Student: The target is small ribosomal subunit protein uS10 from a Chloroflexota bacterium.

Target sequence: MPRRSKSRAPIVQPTRRLQIVLRSVDHRVVDQACLRLTQVAERAGGVVEGPYPLPSAPSSHEGMRTHVRRLDLVDPGAELLGMLRGFDLPSGVEIELAG

Starting minibinder: SEEEIKEYAKEMMKEALEAIEAGKISKSSALIDGFMLVSMVAEMRGEKISVKLSSKELKKMSKDEFNKLMKKLEKIIEKQ

Backbone model:
Amino acid sequence: MPRRSKSRAPIVQPTRRLQIVLRSVDHRVVDQACLRLTQVAERAGGVVEGPYPLPSAPSSHEGMRTHVRRLDLVDPGAELLGMLRGFDLPSGVEIELAG
Amino acid sequence: SEEEIKEYAKEMMKEALEAIEAGKISKSSALIDGFMLVSMVAEMRGEKISVKLSSKELKKMSKDEFNKLMKKLEKIIEKQ
């Protein structure tokens, strides 16, 4: 009795992106974090787009602005796990992950 | 398959927690790895997820609190 499997067309899905948004009141810290994250991901064979500067936001303190950068990991797969082992989130940085 | 990714995610999260205890990786890298796996399963279900944390919050988290955060993410992939 043959077991009928579903059609095995290649799984063609829209390119998945893991968005990594970094925020800090110190633009040097956020830019260095972006550079480091990109270096670590690319060293592991990942594909990174960005960093994209996003509009700054007022901080809770007068005269201070929050600098915002977005990185996209393009189509990260399970083989990329552990690729960020050399990355540590710097002090004063907020990270948001969206996927 | 979704079930294979779920099993892989559980194993990888356990390994990440052990690696954090051994000082081999940071909480931030473990969070990104765990989120990547959970978001992969969520996307198969047509769902989007997000998490937002500061470096200060991660640094202040106890081991138990971080484990609870990772378990919360893991529960997302266990839902239908």

Tutor: All structures and binding outcomes here are computed, and none has been measured.

Student: What happens when the binder's Ser26 changes to Thr?

Tutor: Computed binding goes up. Ser26, in a loop, hydrogen-bonds to the backbone of target Phe87. Thr keeps that bond and also rests against target Gly86 and Phe87, so its extra methyl group probably improves the fit. This variant becomes the parent sequence.

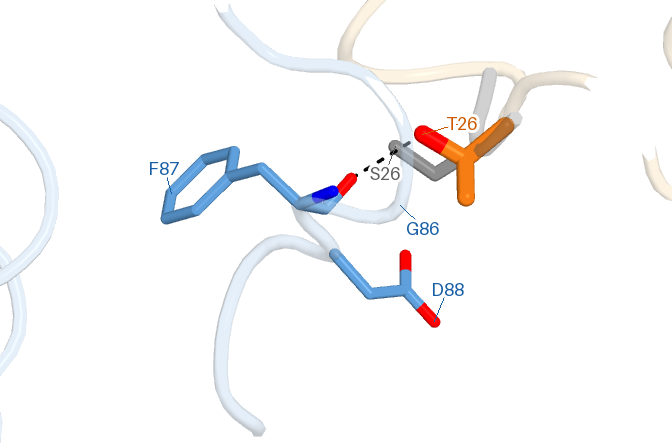
Ser26 to Thr beside target Gly86, Phe87 and Asp88, with the old side chain gray, the new one orange and target residues blue. These views use one predicted model apiece and draw its polar contacts as dashes; a bond that most other predictions lack is treated as absent in the text.

Student: What about Met36 to Lys, Val51 to Ala, Leu53 to Met and Ser55 to Ala together?

Tutor: They are predicted to impair binding severely, and no reliable complex emerges. In the parent sequence, Met36 touches target Leu18 and Leu80, Val51 and Leu53 pair backbones with the target's Leu97 and Ile95, and Ser55 hydrogen-bonds to its 89–93 loop. A charge among leucines or a lost hydroxyl could be costly, but no single change can be blamed.

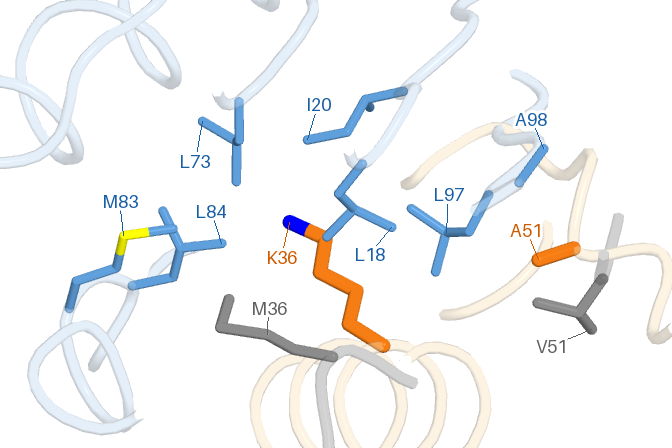
Met36 to Lys and Val51 to Ala, laid onto the parent's pose, near target Leu18, Leu84 and Leu97.

Student: And Lys24 to Arg?

Tutor: That is predicted to be neutral. Either side chain at this loop position only grazes target Arg85, so exchanging one positive residue for another seems to matter little. Lys24 stays.

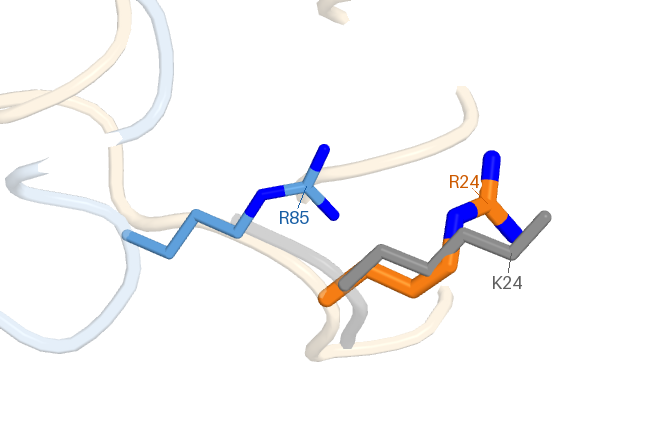
Lys24 to Arg near target Arg85.

Student: How does Tyr8 to Trp with Lys59 to Ser fare?

Tutor: Computed binding drops sharply, with no trustworthy binding mode. Tyr8, in the first helix, lies against target Leu81, and Lys59, in the third, hydrogen-bonds to target Ser91. Trp may be too bulky or Ser too short to reach, and the pair cannot tell us which. Neither is kept.

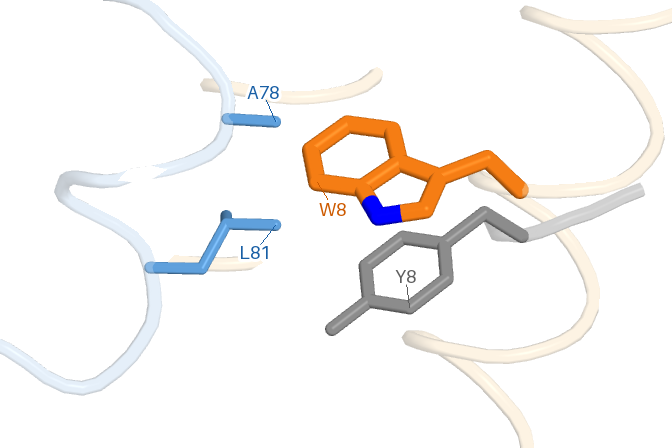
Tyr8 to Trp, laid onto the parent's pose, near target Ala78 and Leu81.

Student: What does Ser29 to Asp do?

Tutor: It is predicted to be highly deleterious, and the binder can no longer be placed with confidence. Ser29, in the second helix, sits against target Leu84. A carboxylate there would probably lose water beside a hydrophobic side chain and nearby backbone carbonyls, with little compensation. Ser29 remains.

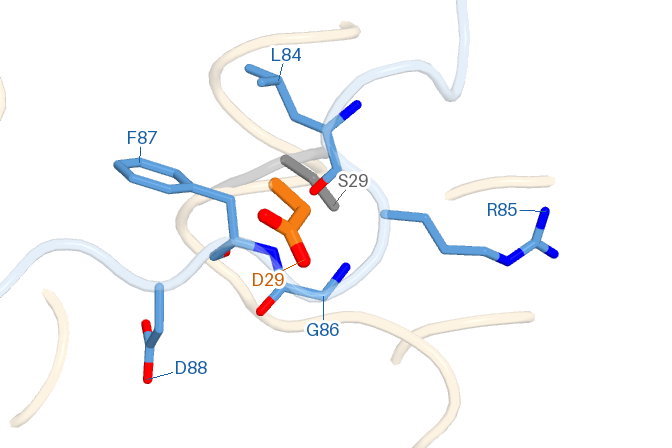
Ser29 to Asp, laid onto the parent's pose, beside the target loop from Leu84 to Asp88.

Student: Suppose Ser39 changes to Ala and Lys59 to Met?

Tutor: The variant is predicted to bind much more weakly and is dropped. Ser39 only brushes target Arg16 and Leu18, and Ala settles against Leu18. Met59 loses the hydrogen bond to target Ser91, while binder Thr26 loses its hold on Gly86 and Phe87, despite new contacts elsewhere. Both replacements of Lys59 so far accompany large losses, though neither comes alone.

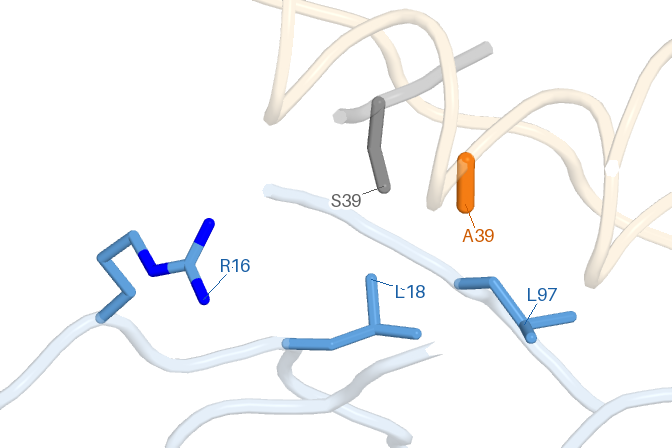
Ser39 to Ala near target Arg16, Leu18 and Leu97.

Student: What about Phe35 to Leu with Ile49 to Met?

Tutor: This pair is predicted to be very harmful, leaving no dependable complex. Phe35, in the second helix, covers target Leu18, Leu97 and Ala98, while Ile49 pairs with target Gly99 through its backbone. Met could offer the same backbone bond, so I suspect the smaller Leu underfills the hydrophobic patch, but that is an inference. The parent sequence stands.

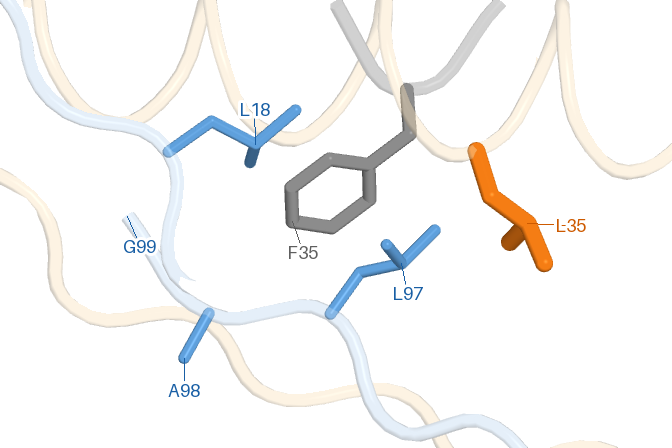
Phe35 to Leu facing target Leu18, Leu97, Ala98 and Gly99.

Student: And Lys48 to Arg with Leu53 to Met?

Tutor: They are predicted to improve binding, and both enter the parent sequence. Loop residue 48 still touches target Gly99, and strand residue 53 keeps its backbone bond to target Ile95, so the contacts do not explain the gain. Met53 also appears in the earlier four-change variant, which suggests it is not the main problem there.

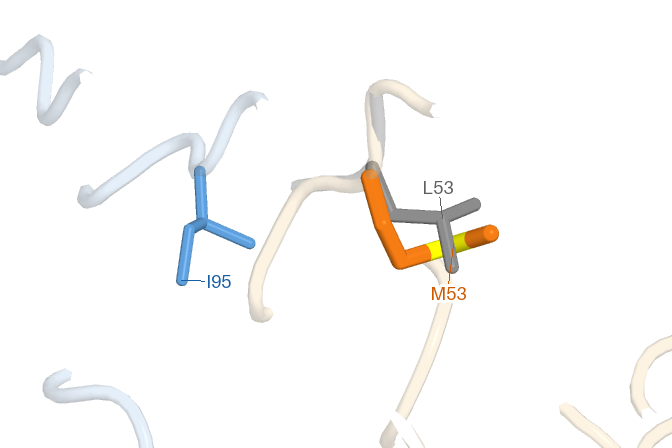
Leu53 to Met beside target Ile95.

Student: How about Ile25 to Ala and Arg48 to Thr?

Tutor: Computed binding stays about level. Loop residue 25 skims target Arg85 either way, and Thr48 touches target Gly99 as Arg does. Binder Met40 loses contact with target Gly77 at no evident cost. Neither position seems to need a large side chain here, but the parent sequence stays as it is.

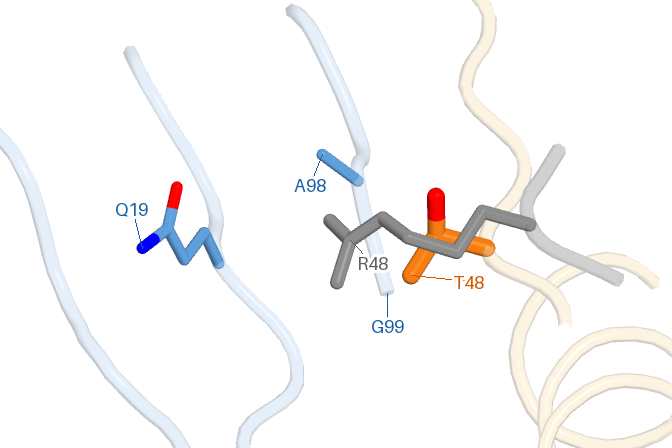
Arg48 to Thr near target Gln19, Ala98 and Gly99.

Student: What comes of Lys24 to Tyr, Ile32 to Met, Val51 to Ile and Ser55 to Leu?

Tutor: Computed binding falls steeply, and the binder's placement becomes uncertain. Lys24 is peripheral, but Ile32 nestles among target Leu84, Phe87, Ile95 and Leu97, and Val51 also lies on Leu97. Ser55 hydrogen-bonds to the backbone of target Leu89 and Pro90, which a leucine side chain cannot do. The causes cannot be separated, and all four changes are discarded.

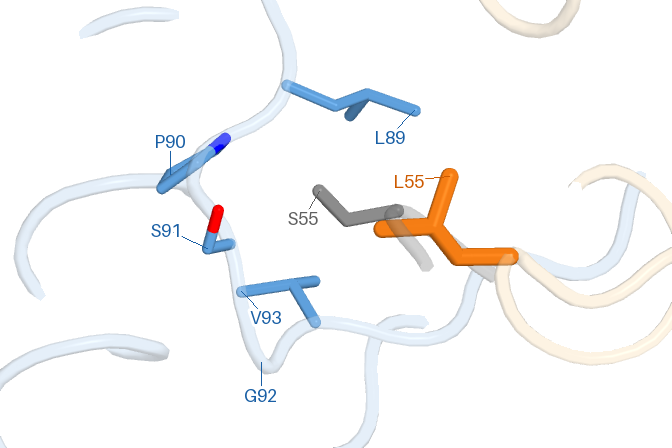
Ser55 to Leu at the target loop from Leu89 to Val93.

Student: What about Thr26 to Val, Lys52 to His, Ser54 to Lys and Ser55 to Trp?

Tutor: The combination is predicted to be strongly deleterious, with no credible complex, so it is set aside. Val lacks the hydroxyl that Thr26 offers target Phe87. Lys52 lies against target Glu94 and Glu96, and Ser54 against Glu94, so the strand's charges are rearranged too. Trp55 puts a large ring where a small hydroxyl meets the target backbone. Every variant replacing Ser55 fares badly, though always with other changes.

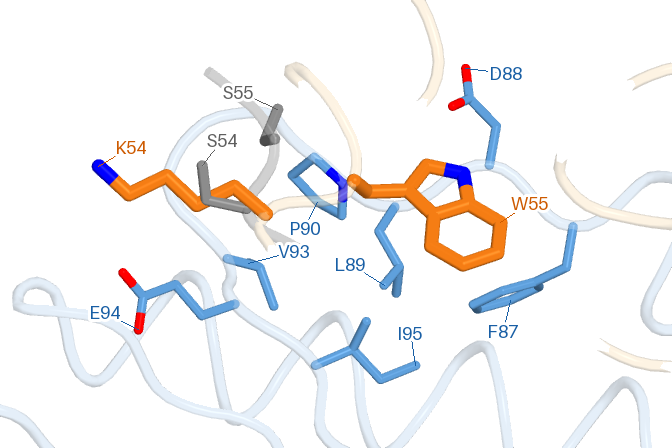
Ser55 to Trp and Ser54 to Lys near target Leu89, Pro90, Val93 and Glu94.

Student: And Ser28 to Glu by itself?

Tutor: It is predicted to bind far more weakly. Ser28, in the second helix, hydrogen-bonds to target Asp88 and the backbone of Leu89. Glu keeps the Leu89 bond but brings a negative charge close to Asp88. Binder Ser29 also loses contact with target Arg85, and binder Ile32 with Phe87, so repulsion probably disturbs the surrounding fit. Ser28 stays.

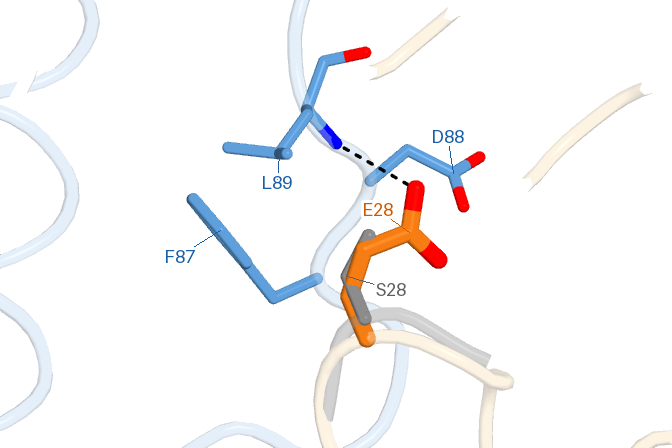
Ser28 to Glu beside target Phe87, Asp88 and Leu89.

Student: What happens with Asp33 to Asn, Phe35 to Asn, Met36 to Thr and Arg48 to Tyr?

Tutor: Computed binding goes down a long way, and no convincing arrangement remains. In the parent sequence, Asp33 and Met36 touch target Leu81, Asp33 bonds to the backbone of target Gly82, and Arg48 touches Gly99. Trading Phe35 for a small polar residue on the hydrophobic patch is a plausible cause, though not an isolated one. None carries forward.

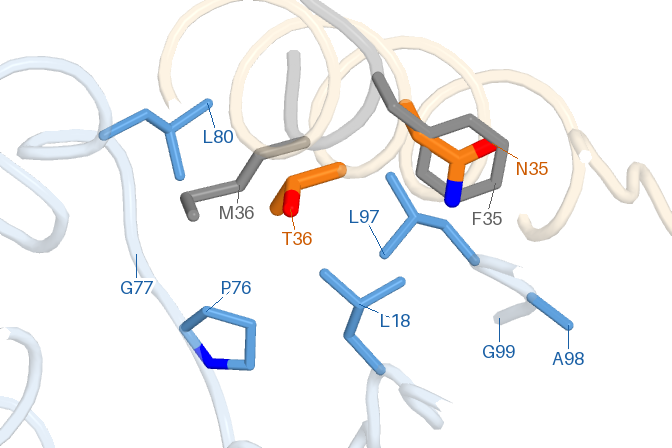
Met36 to Thr and Phe35 to Asn near target Leu18, Pro76, Leu80 and Leu97.

Student: What does Phe35 to Lys do alone?

Tutor: It is predicted to be very harmful, again with no reliable complex, so Phe35 remains. This change does isolate the position. Lys gives up the broad ring against target Leu18, Leu97 and Ala98 and brings a charge to a nonpolar surface. A need for a large hydrophobic side chain would also fit the Leu and Asn variants.

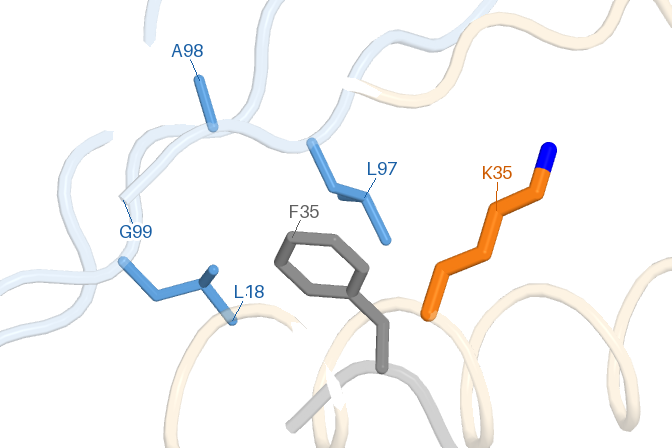
Phe35 to Lys facing target Leu18, Leu97, Ala98 and Gly99.

Student: How about Ala16 to Val, Asp33 to Val, Met36 to Asn and Ser50 to Thr?

Tutor: Together they are predicted to be beneficial, and all four join the parent sequence. Val33 gives up the bond to target Gly82 but offers Leu81 a nonpolar neighbor. Residue 36 leaves Leu81 and, as Asn, hydrogen-bonds to target Arg16 while touching Leu18 and Pro76. Thr50 keeps the contact with target Ala98, and binder residue 16 has no steady target contact before or after. Elsewhere, binder Ser29 gains a bond to the backbone of Phe87 and Arg48 one to Gln19, while Ser28 loses its bond to Asp88. Better matching of polar and nonpolar groups may explain the gain, but the credit belongs to the set.

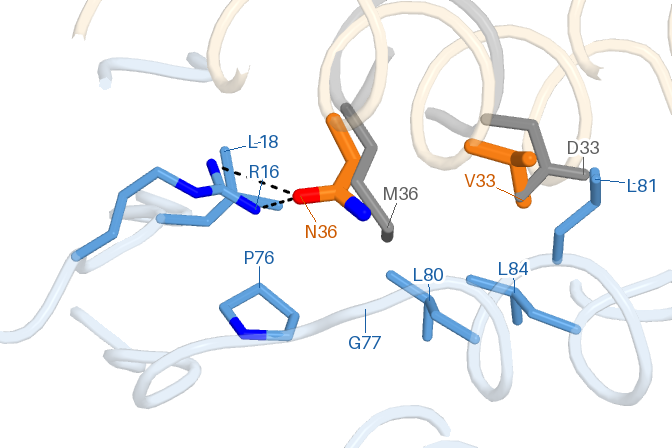
Met36 to Asn and Asp33 to Val near target Arg16, Leu18, Pro76 and Leu81.

Student: And Ile25 to Leu with Ile32 to Met?

Tutor: They are predicted to impair binding and are not kept. Leu25 adds target Leu81 to its contact with Arg85, and Met32 touches the same hydrophobic residues as Ile32. However, binder Thr26 loses its backbone bond to target Arg85 and its contact with Gly86, and Ser28 slips off Phe87. Either change might shift the binder against this loop.

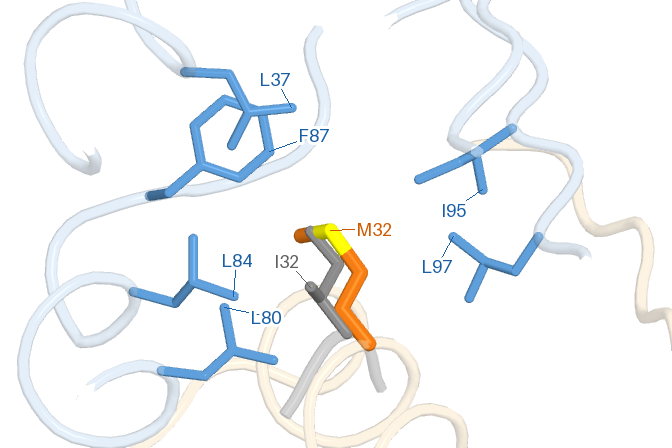
Ile32 to Met among target Leu84, Phe87, Ile95 and Leu97.

Student: Which design is best overall?

Tutor: The current parent sequence, which differs from the start at Val16, Thr26, Val33, Asn36, Arg48, Thr50 and Met53. It is predicted to bind much more tightly than the start, with a confidently modelled interface.

Final sequence: SEEEIKEYAKEMMKEVLEAIEAGKITKSSALIVGFNLVSMVAEMRGERITVKMSSKELKKMSKDEFNKLMKKLEKIIEKQ

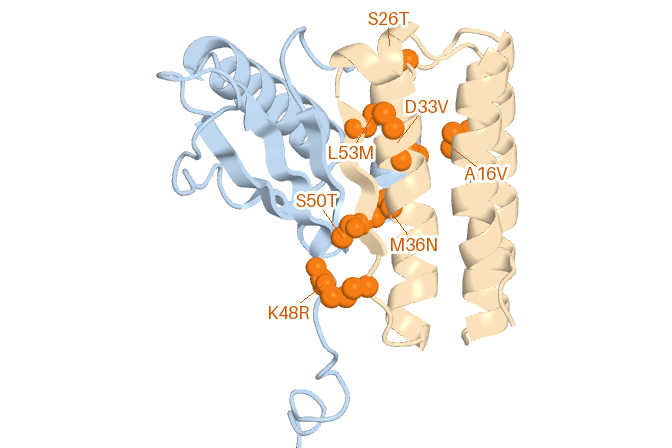
The final complex, with the target pale blue, the binder pale orange and side chains that differ from the start as orange spheres.

Student: So what does this target want from a binder?

Tutor: The predictions favor a helix presenting hydrophobic side chains, with Phe35 on target Leu18, Leu97 and Ala98, and Ile32 among Leu84, Phe87, Ile95 and Leu97. Beside it, binder residues 49, 51 and 53 pair backbones with the target's terminal strand.

Along the target's 84–93 loop, they favor small, uncharged hydroxyl side chains at binder positions 26, 28, 29 and 55, with Thr preferred to Ser at 26. Val33 against target Leu81, Asn36 bonding to Arg16 and Lys59 reaching Ser91 also suit the model, although, like Ile32 and Ser55, they are judged only in combinations. Binder positions 24, 25 and 48 appear more tolerant.

The predictions most clearly disfavor acidic side chains at binder positions 28 and 29 and Lys in place of Phe35. Less certainly, they argue against shrinking Phe35 or replacing Ser55.